# A minibinder against a bacterial MerR family regulator

The binder covered a largely helical surface of its target, a bacterial MerR family transcriptional regulator, where histidine, threonine and tyrosine side chains lay among several arginines. All structures and outcomes here were predicted by a structural model, so they are plausible but untested by experiment.

Target sequence: MEQELTIQQVAEATGLSVHTLRYYERCDLIASIQRLPNGHRRYSARDIRWIEFLNRMRLTGMSIRQMQQYAALMRQPPDETAQERRQLLEAHREVVVKQIQQLQENLAIIDWKIQHYAELEAKAQASGLFPTSDNSLSAEETQNNRPASASRRS

Starting binder, 88 residues: MKKIKKKIEKLIELLEEEDEDWKEFYNILTEEERKSLEKVYNILKKYVKGGMSDKEFKKAIKGFTKQEKIAYEVQLLYVEDEEEKRKQ

The predicted pose of the binder on its target:
């Protein structure tokens, strides 16, 4: 099914800014979309999914040059270019896998800190429910500082 | 050339304003792509401020790389899109 939409309406449907769509058009990434004399565009559901795919590749760090290479392959018969398409996506998959791994490492650090502060809160709550004199705590810290051992030699 | 200078002057006004859609677009670009956009913008600014003759400007545009030509076209389209909005 094809629709005639303004570029603003395409932007709304894809969640992209008009400027991003203009940029993709100038890069020949979406050249298959017909521009009509009234300024509208004839779009299929496939075209919208293609634009959404392009944006996902862009947000995960694929260069415009790489996206143009892939788009050029997509204009050729798929049975003649399947290996090239796959290899290009496999290379980018490795980039995305590394991004996921880094985010997982960062999340693990965040999780450790959250648990750490939850434990401190539990300790503070338990201590605050039964107040005691703090003089004994100061004495314990002082007792842990022993003077230098006097090793006596005769 | 008067028409293009007028468009560039409008572009300068638009880029000095905070435009969330333009900022979103700018943020999806790589650093290399942003440098191309900024290089083109600086040439456009120099031209309208009298630092470049019409002949020098035409030569500069002709010498743009493919990426710089795209940056130039996108900036002019920004002006055209904004002018169309304001006629509504």

At the outset, the binder's helix 2 lay against target Ser17, His19, Thr20 and Tyr23. Helix 5 covered target His19, Arg22, Tyr23, Arg26 and Cys27, while helix 3 reached target Arg58. Every swap below was made in the binder, and each mutant was compared with the parent, meaning the best design up to that point.

## Around the target's Tyr23

The mutant p.Leu29Ser/p.Asp81Trp had far weaker predicted binding. In the parent, loop residue Leu29 rested on target Tyr23, and Asp81 in helix 5 formed a salt bridge with target Arg22. The mutant could not be placed reliably on the target. Losing the hydrophobic contact, the charge pair or both could have been responsible.

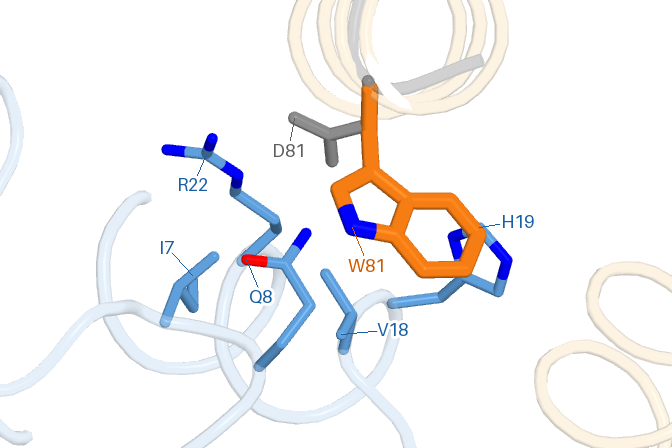
The p.Asp81Trp swap laid onto the parent's pose, with the old side chain in gray, the new one in orange and target residues, including Val18, His19 and Arg22, in blue. Each close-up shows one of several predicted models, with close polar atoms joined by dashes; some don't hold up in repeat predictions, and the text doesn't count them.

With p.Ile28Val/p.Glu33Asp, predicted affinity was lower. Both side chains became shorter. Binder position 28, in helix 2, moved its contact from target Thr20 to Arg58, while position 33, in helix 3, traded a salt bridge with target Arg58 for a hydrogen bond to Tyr23. Aspartate kept the charge but may have lacked the reach.

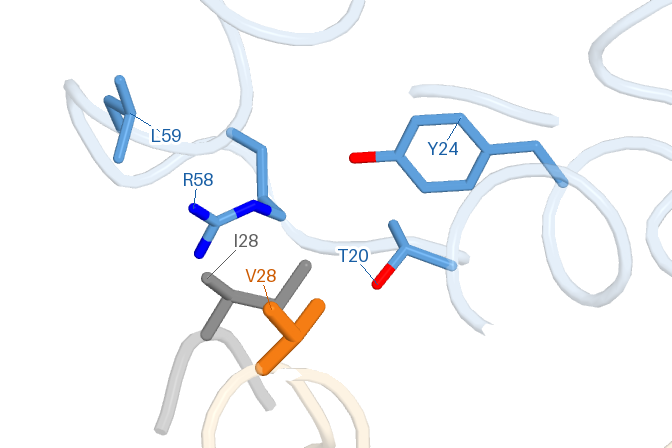
The p.Ile28Val swap among target Thr20, Tyr24, Arg58 and Leu59.

The helix 5 pair p.Ile70Leu/p.Tyr78Asn greatly underperformed in silico. Binder Ile70 had fitted against target Tyr23, Arg26 and Cys27, and binder Tyr78 against target His19. No dependable pose emerged afterwards. Although the leucine swap was chemically mild, its effect could not be separated from the loss of the aromatic ring.

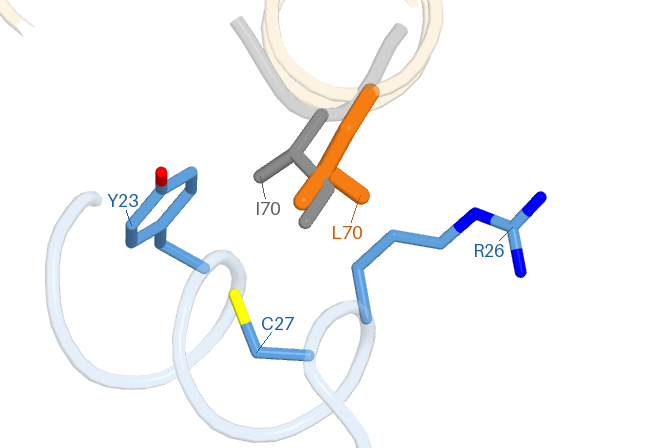
The p.Ile70Leu swap beside target Tyr23, Arg26 and Cys27.

Making p.Phe25Tyr/p.Lys66Ser was predicted to diminish binding. In helix 2, Phe25 had touched target His19, Thr20 and Tyr23; tyrosine lost the Thr20 contact, perhaps in accommodating its hydroxyl. Binder position 66 made no lasting contact either way. Binder Glu24 gained hydrogen bonds to target Ser17 and Thr20, so extra hydrogen bonds did not guarantee a better design.

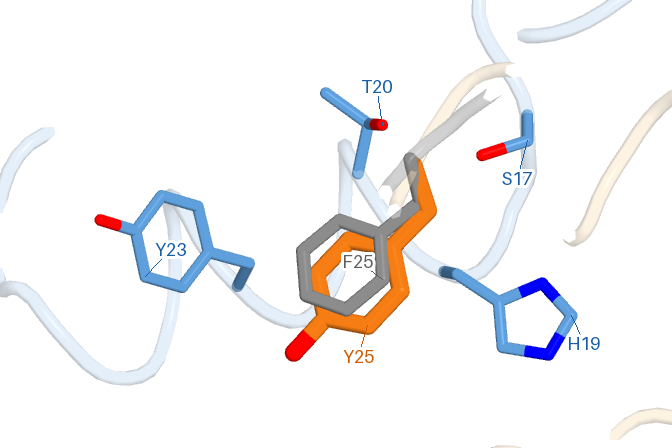
The p.Phe25Tyr swap with target Ser17, His19, Thr20 and Tyr23.

The mutant p.Asp19Ser/p.Leu29Lys was far inferior by the score. Of these two loop residues, Asp19 had only grazed target His19, whereas Leu29 had lain on target Tyr23. Putting a charge at that hydrophobic contact was a plausible cause, but the model found no trustworthy arrangement to inspect.

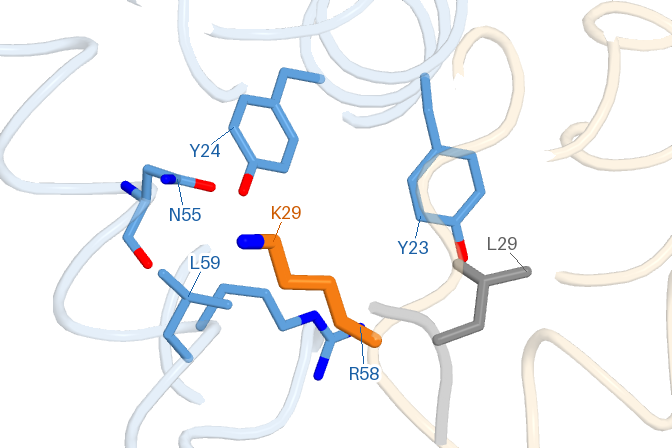
The p.Leu29Lys swap overlaid on the parent's pose, near target Tyr23, Tyr24 and Arg58.

## Helix 2 and the target's arginines

For p.Ile28Trp/p.Leu77Asp, predicted binding was stronger. Where binder Ile28 had met only target Thr20, the broad tryptophan spread across Thr20, Tyr23, Tyr24 and Arg58, with a backbone hydrogen bond to Arg58. In helix 5, Leu77 had leaned on target Arg22 and Arg26; aspartate stayed against Arg22 and formed salt bridges with both.

Wider packing and complementary charge could each have helped, despite binder Asp21 loosening from target Ser17. Both swaps were carried forward in the new parent.

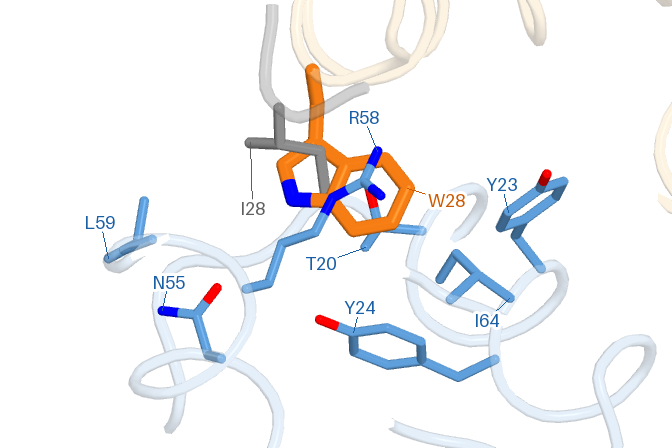
The p.Ile28Trp swap among target Thr20, Tyr23, Tyr24 and Arg58.

With p.Trp28Pro/p.Glu84Lys, predicted affinity was much lower. Proline, which tends to disrupt helices, kept only a glancing contact with target Arg58. In this parent, Glu84 of helix 5 formed a salt bridge with target Arg35; lysine instead put a positive charge near target Arg22. The binder shifted, and its Trp22 left target His19. Either swap could have caused harm.

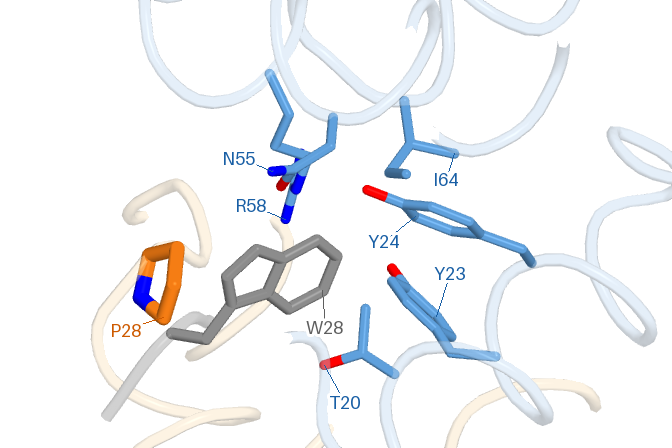
The p.Trp28Pro swap with target Thr20, Tyr23, Tyr24 and Arg58.

The combination p.Asp21Phe/p.Gln88His underperformed by a wide margin in silico. Binder position 21 skimmed target Ser17 and His19 both before and after, and the terminal residue lost a faint contact with target His40. Binder Gln67 gained a hydrogen bond to target Tyr23. These small changes did not explain so large a decline.

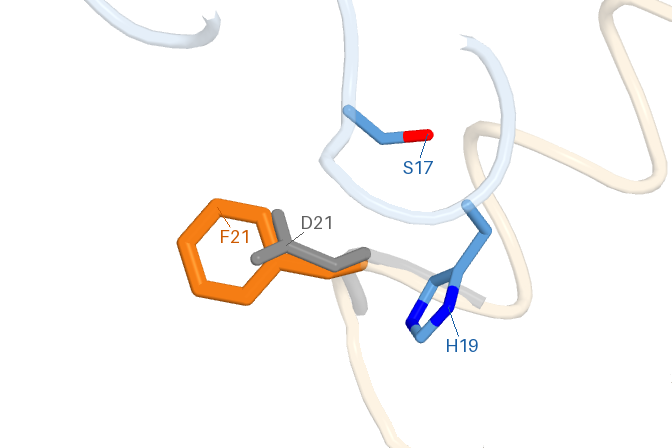
The p.Asp21Phe swap next to target Ser17 and His19.

## Helix 3 and the loop before it

Introducing p.Glu33Ile/p.Lys85Arg was predicted to diminish binding sharply. Binder Glu33 had rested on target Tyr23 while pairing with Arg58, whereas binder Lys85 had no stable partner on the target. The mutant's pose was uncertain. As with the earlier aspartate at position 33, the missing salt bridge was a reasonable suspect.

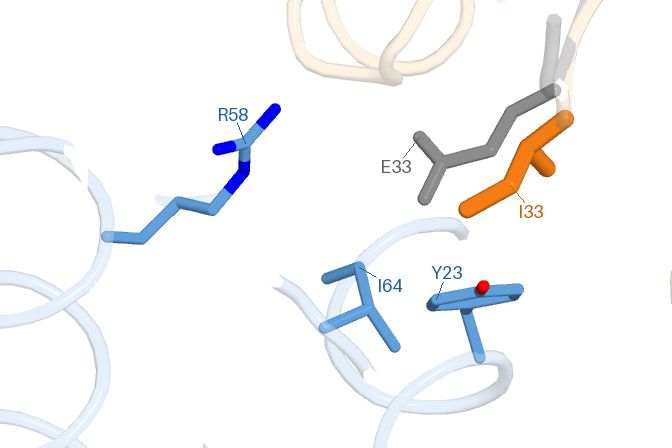
The p.Glu33Ile swap near target Tyr23, Arg58 and Ile64.

The mutant p.Leu29Tyr/p.Lys85Val showed much weaker predicted binding. Only binder Leu29 had held a steady contact, with target Tyr23, and no convincing complex formed in the model after the swaps. Tyrosine may have been too bulky or polar for the leucine's place, though valine could also have unsettled helix 5.

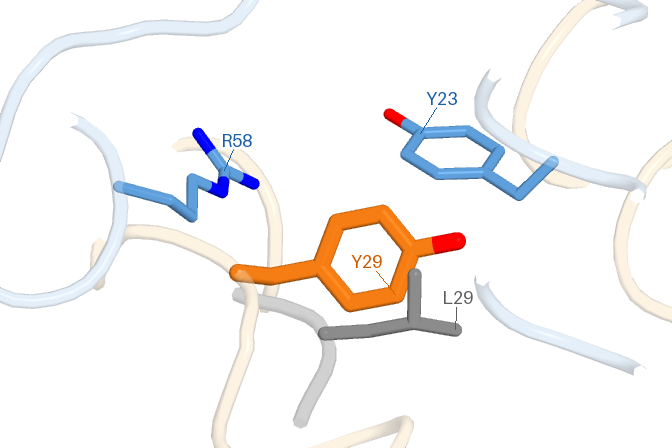
The p.Leu29Tyr swap beside target Tyr23 and Arg58.

Next, p.Leu29Asn/p.Asp77Glu proved markedly inferior by the score. It made the binder's leucine contact with target Tyr23 polar and lengthened the acid that had bridged target Arg22 and Arg26. Again, no reliable pose resulted. Serine, lysine, tyrosine and asparagine at position 29 had all fared alike, suggesting a need for leucine's shape and hydrophobicity, although each came with a second swap.

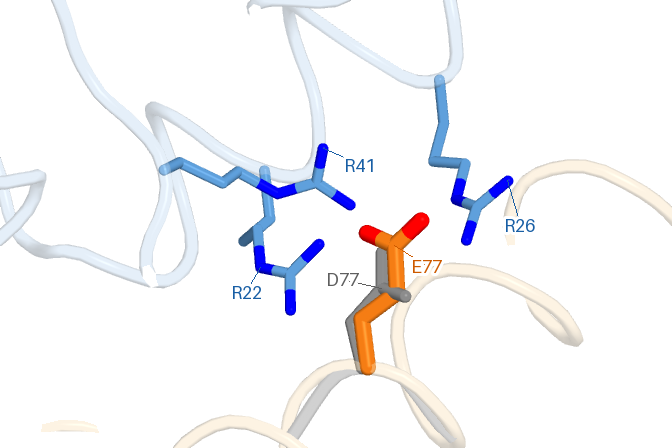
The p.Asp77Glu swap superimposed on the parent's pose, with target Arg22, Arg26 and Arg41.

## The target-facing side of helix 2

For p.Asn27Asp/p.Trp28Ile, predicted affinity was far lower. Restoring isoleucine shrank the footprint of binder position 28 to target Thr20 alone, while position 27 had no steady target contact in either form. Because binder Asp77 remained, this suggested that tryptophan had mattered in the earlier gain, although the new charge at 27 might have contributed to the loss.

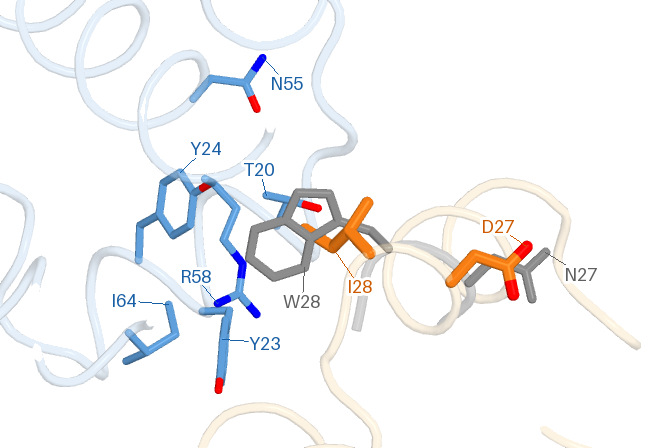
The p.Asn27Asp/p.Trp28Ile swaps with target Thr20, Tyr23, Tyr24 and Arg58.

The pair p.Trp22Phe/p.Glu68Gln substantially underperformed in silico. Phenylalanine still met target His19, as tryptophan had, and binder position 68 held no regular contact before or after. Binder Val74 exchanged target Arg22 for Arg26. The smaller ring might have supported the interface less well, but the contacts gave no clear explanation.

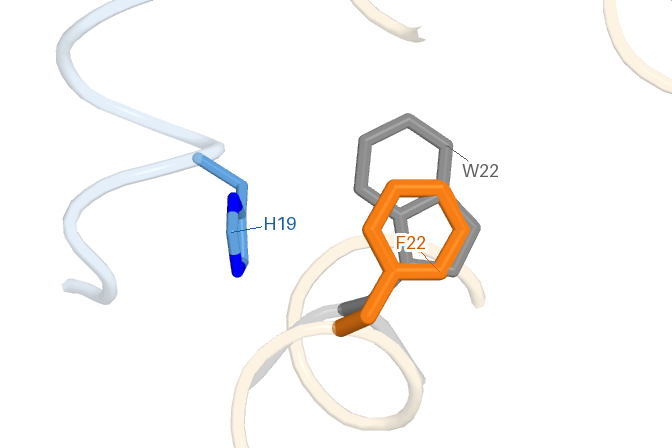
The p.Trp22Phe swap against target His19.

With p.Trp22His/p.Glu84Asn, predicted binding was greatly weakened. A smaller, more polar ring replaced the tryptophan on target His19, and a neutral amide replaced the acid paired with target Arg35. The model could not settle on a placement, and the two effects remained entangled.

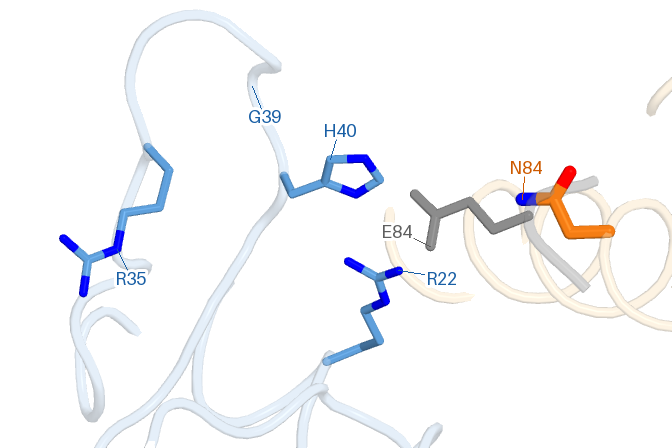
The p.Glu84Asn swap near target Arg22, Arg35 and His40.

The mutant p.Trp28Tyr/p.Glu84Ser was much inferior by the score. The new tyrosine kept contact with target Thr20, Tyr24 and Arg58, reached Leu16, and hydrogen-bonded to Tyr24 and Asn55. However, it lost target Tyr23 and the backbone hydrogen bond to Arg58, while serine gave up the salt bridge to target Arg35. Those losses apparently outweighed the new contacts.

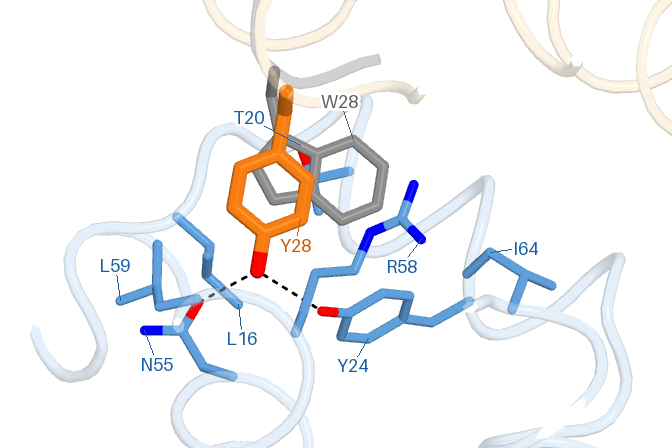
The p.Trp28Tyr swap among target Leu16, Thr20, Tyr24, Asn55 and Arg58.

The swaps p.Phe25Asn/p.Gln88Met were predicted to diminish binding severely. Binder Phe25 had spanned target His19, Thr20 and Tyr23, whereas binder Gln88 had merely brushed target His40. The mutant had no well-defined pose. Losing the central ring seemed the likelier cause, since a small polar amide could hardly cover the same surface.

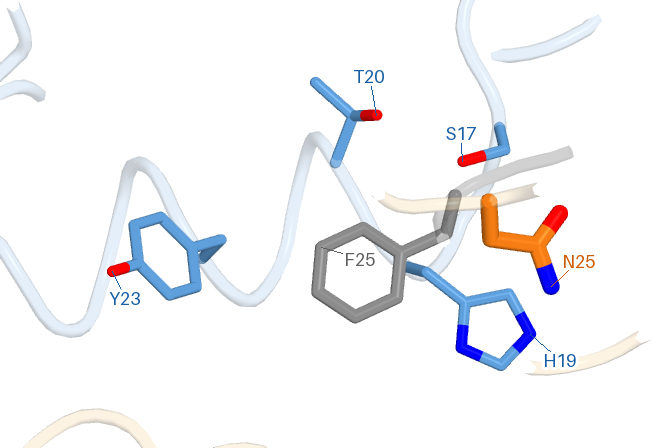
The p.Phe25Asn swap with target Ser17, His19, Thr20 and Tyr23.

## Along helix 5

The mutant p.Glu18Pro/p.Ala71Met outperformed the parent in silico. Binder Ala71 had made no steady target contact, but the longer, flexible methionine reached target Tyr23. Binder position 18 stayed off the interface, though proline may have stiffened its loop. Binder Asp21 also gained a backbone hydrogen bond to target Ser17, and binder Val74 moved from target Arg22 to Arg26. Neither swap was tested alone, and both passed into the new parent.

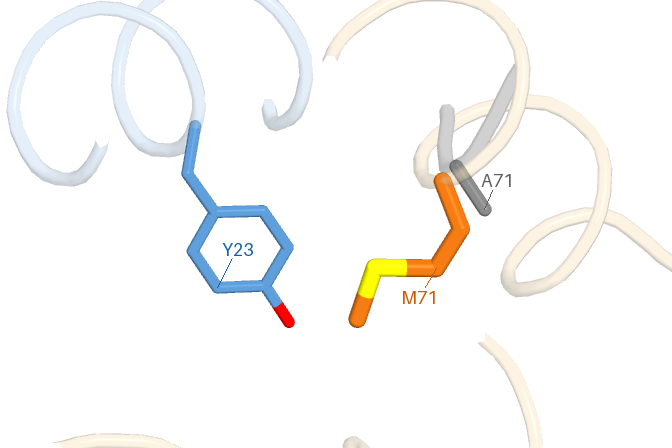
The p.Ala71Met swap beside target Tyr23.

After p.Asp81Tyr/p.Gln88Asn, predicted affinity was about the same. Binder position 81 exchanged its salt bridge with target Arg22 for packing against Val18 and His19 and a hydrogen bond to Gln8. Binder Asp77 regained a salt bridge to target Arg22 that this parent lacked, and position 88 remained marginal. Gains and losses seemed to balance, and the parent was retained.

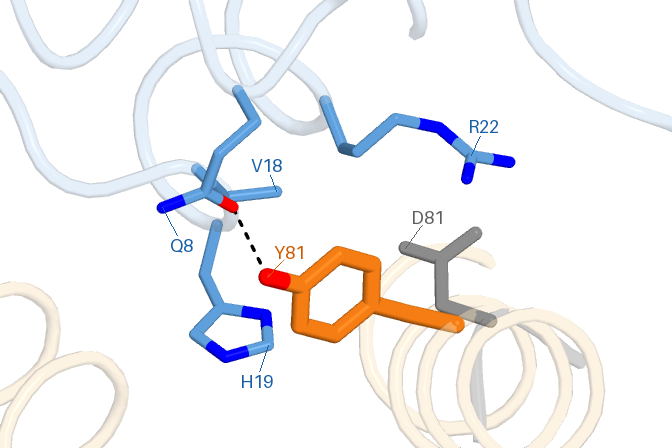
The p.Asp81Tyr swap with target Gln8, Val18, His19 and Arg22.

## The whole interface

The best design carried p.Glu18Pro/p.Ile28Trp/p.Ala71Met/p.Leu77Asp. Its predicted binding was far stronger than that of the starting binder, and its interface was modelled with confidence.

Final binder sequence: MKKIKKKIEKLIELLEEPDEDWKEFYNWLTEEERKSLEKVYNILKKYVKGGMSDKEFKKAIKGFTKQEKIMYEVQLDYVEDEEEKRKQ

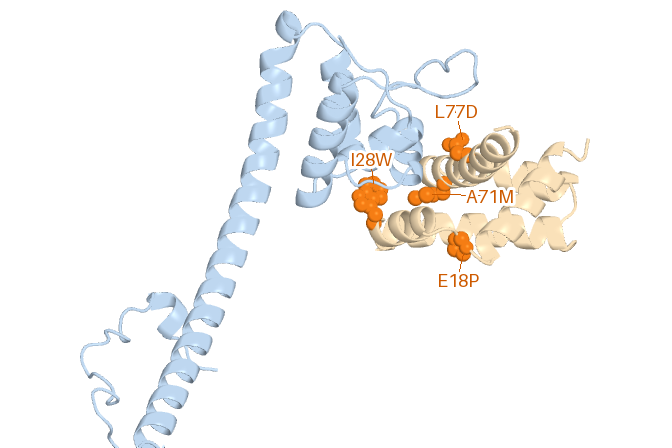
The whole final complex, with the target in pale blue, the binder in pale orange and the side chains that differ from the start as orange spheres.

The predictions favored a binder that surrounded target Tyr23 with hydrophobic side chains: aromatic Phe25 and Trp28, together with Leu29, Ile70, Met71 and Val74. The large ring of Trp28 extended that cover to target Thr20, Tyr24 and Arg58, while binder Trp22 and Tyr78 supplied rings against target His19.

Around this core, the favored design met the target's arginines with acids: binder Glu33 for target Arg58, Glu73 and Asp77 for target Arg26, and Asp81 for target Arg22. Position 81 also tolerated tyrosine. Binder Glu84 seemed worth keeping, although its salt bridge to target Arg35 was not among the final contacts.

The predictions disfavored smaller residues at binder positions 22 and 28, replacements for Phe25 or Leu29, and a shorter or uncharged side chain at 33. Because every mutant carried two swaps, these preferences remained inferences, but together they argued against giving up core packing or well-placed charges merely to gain hydrogen bonds.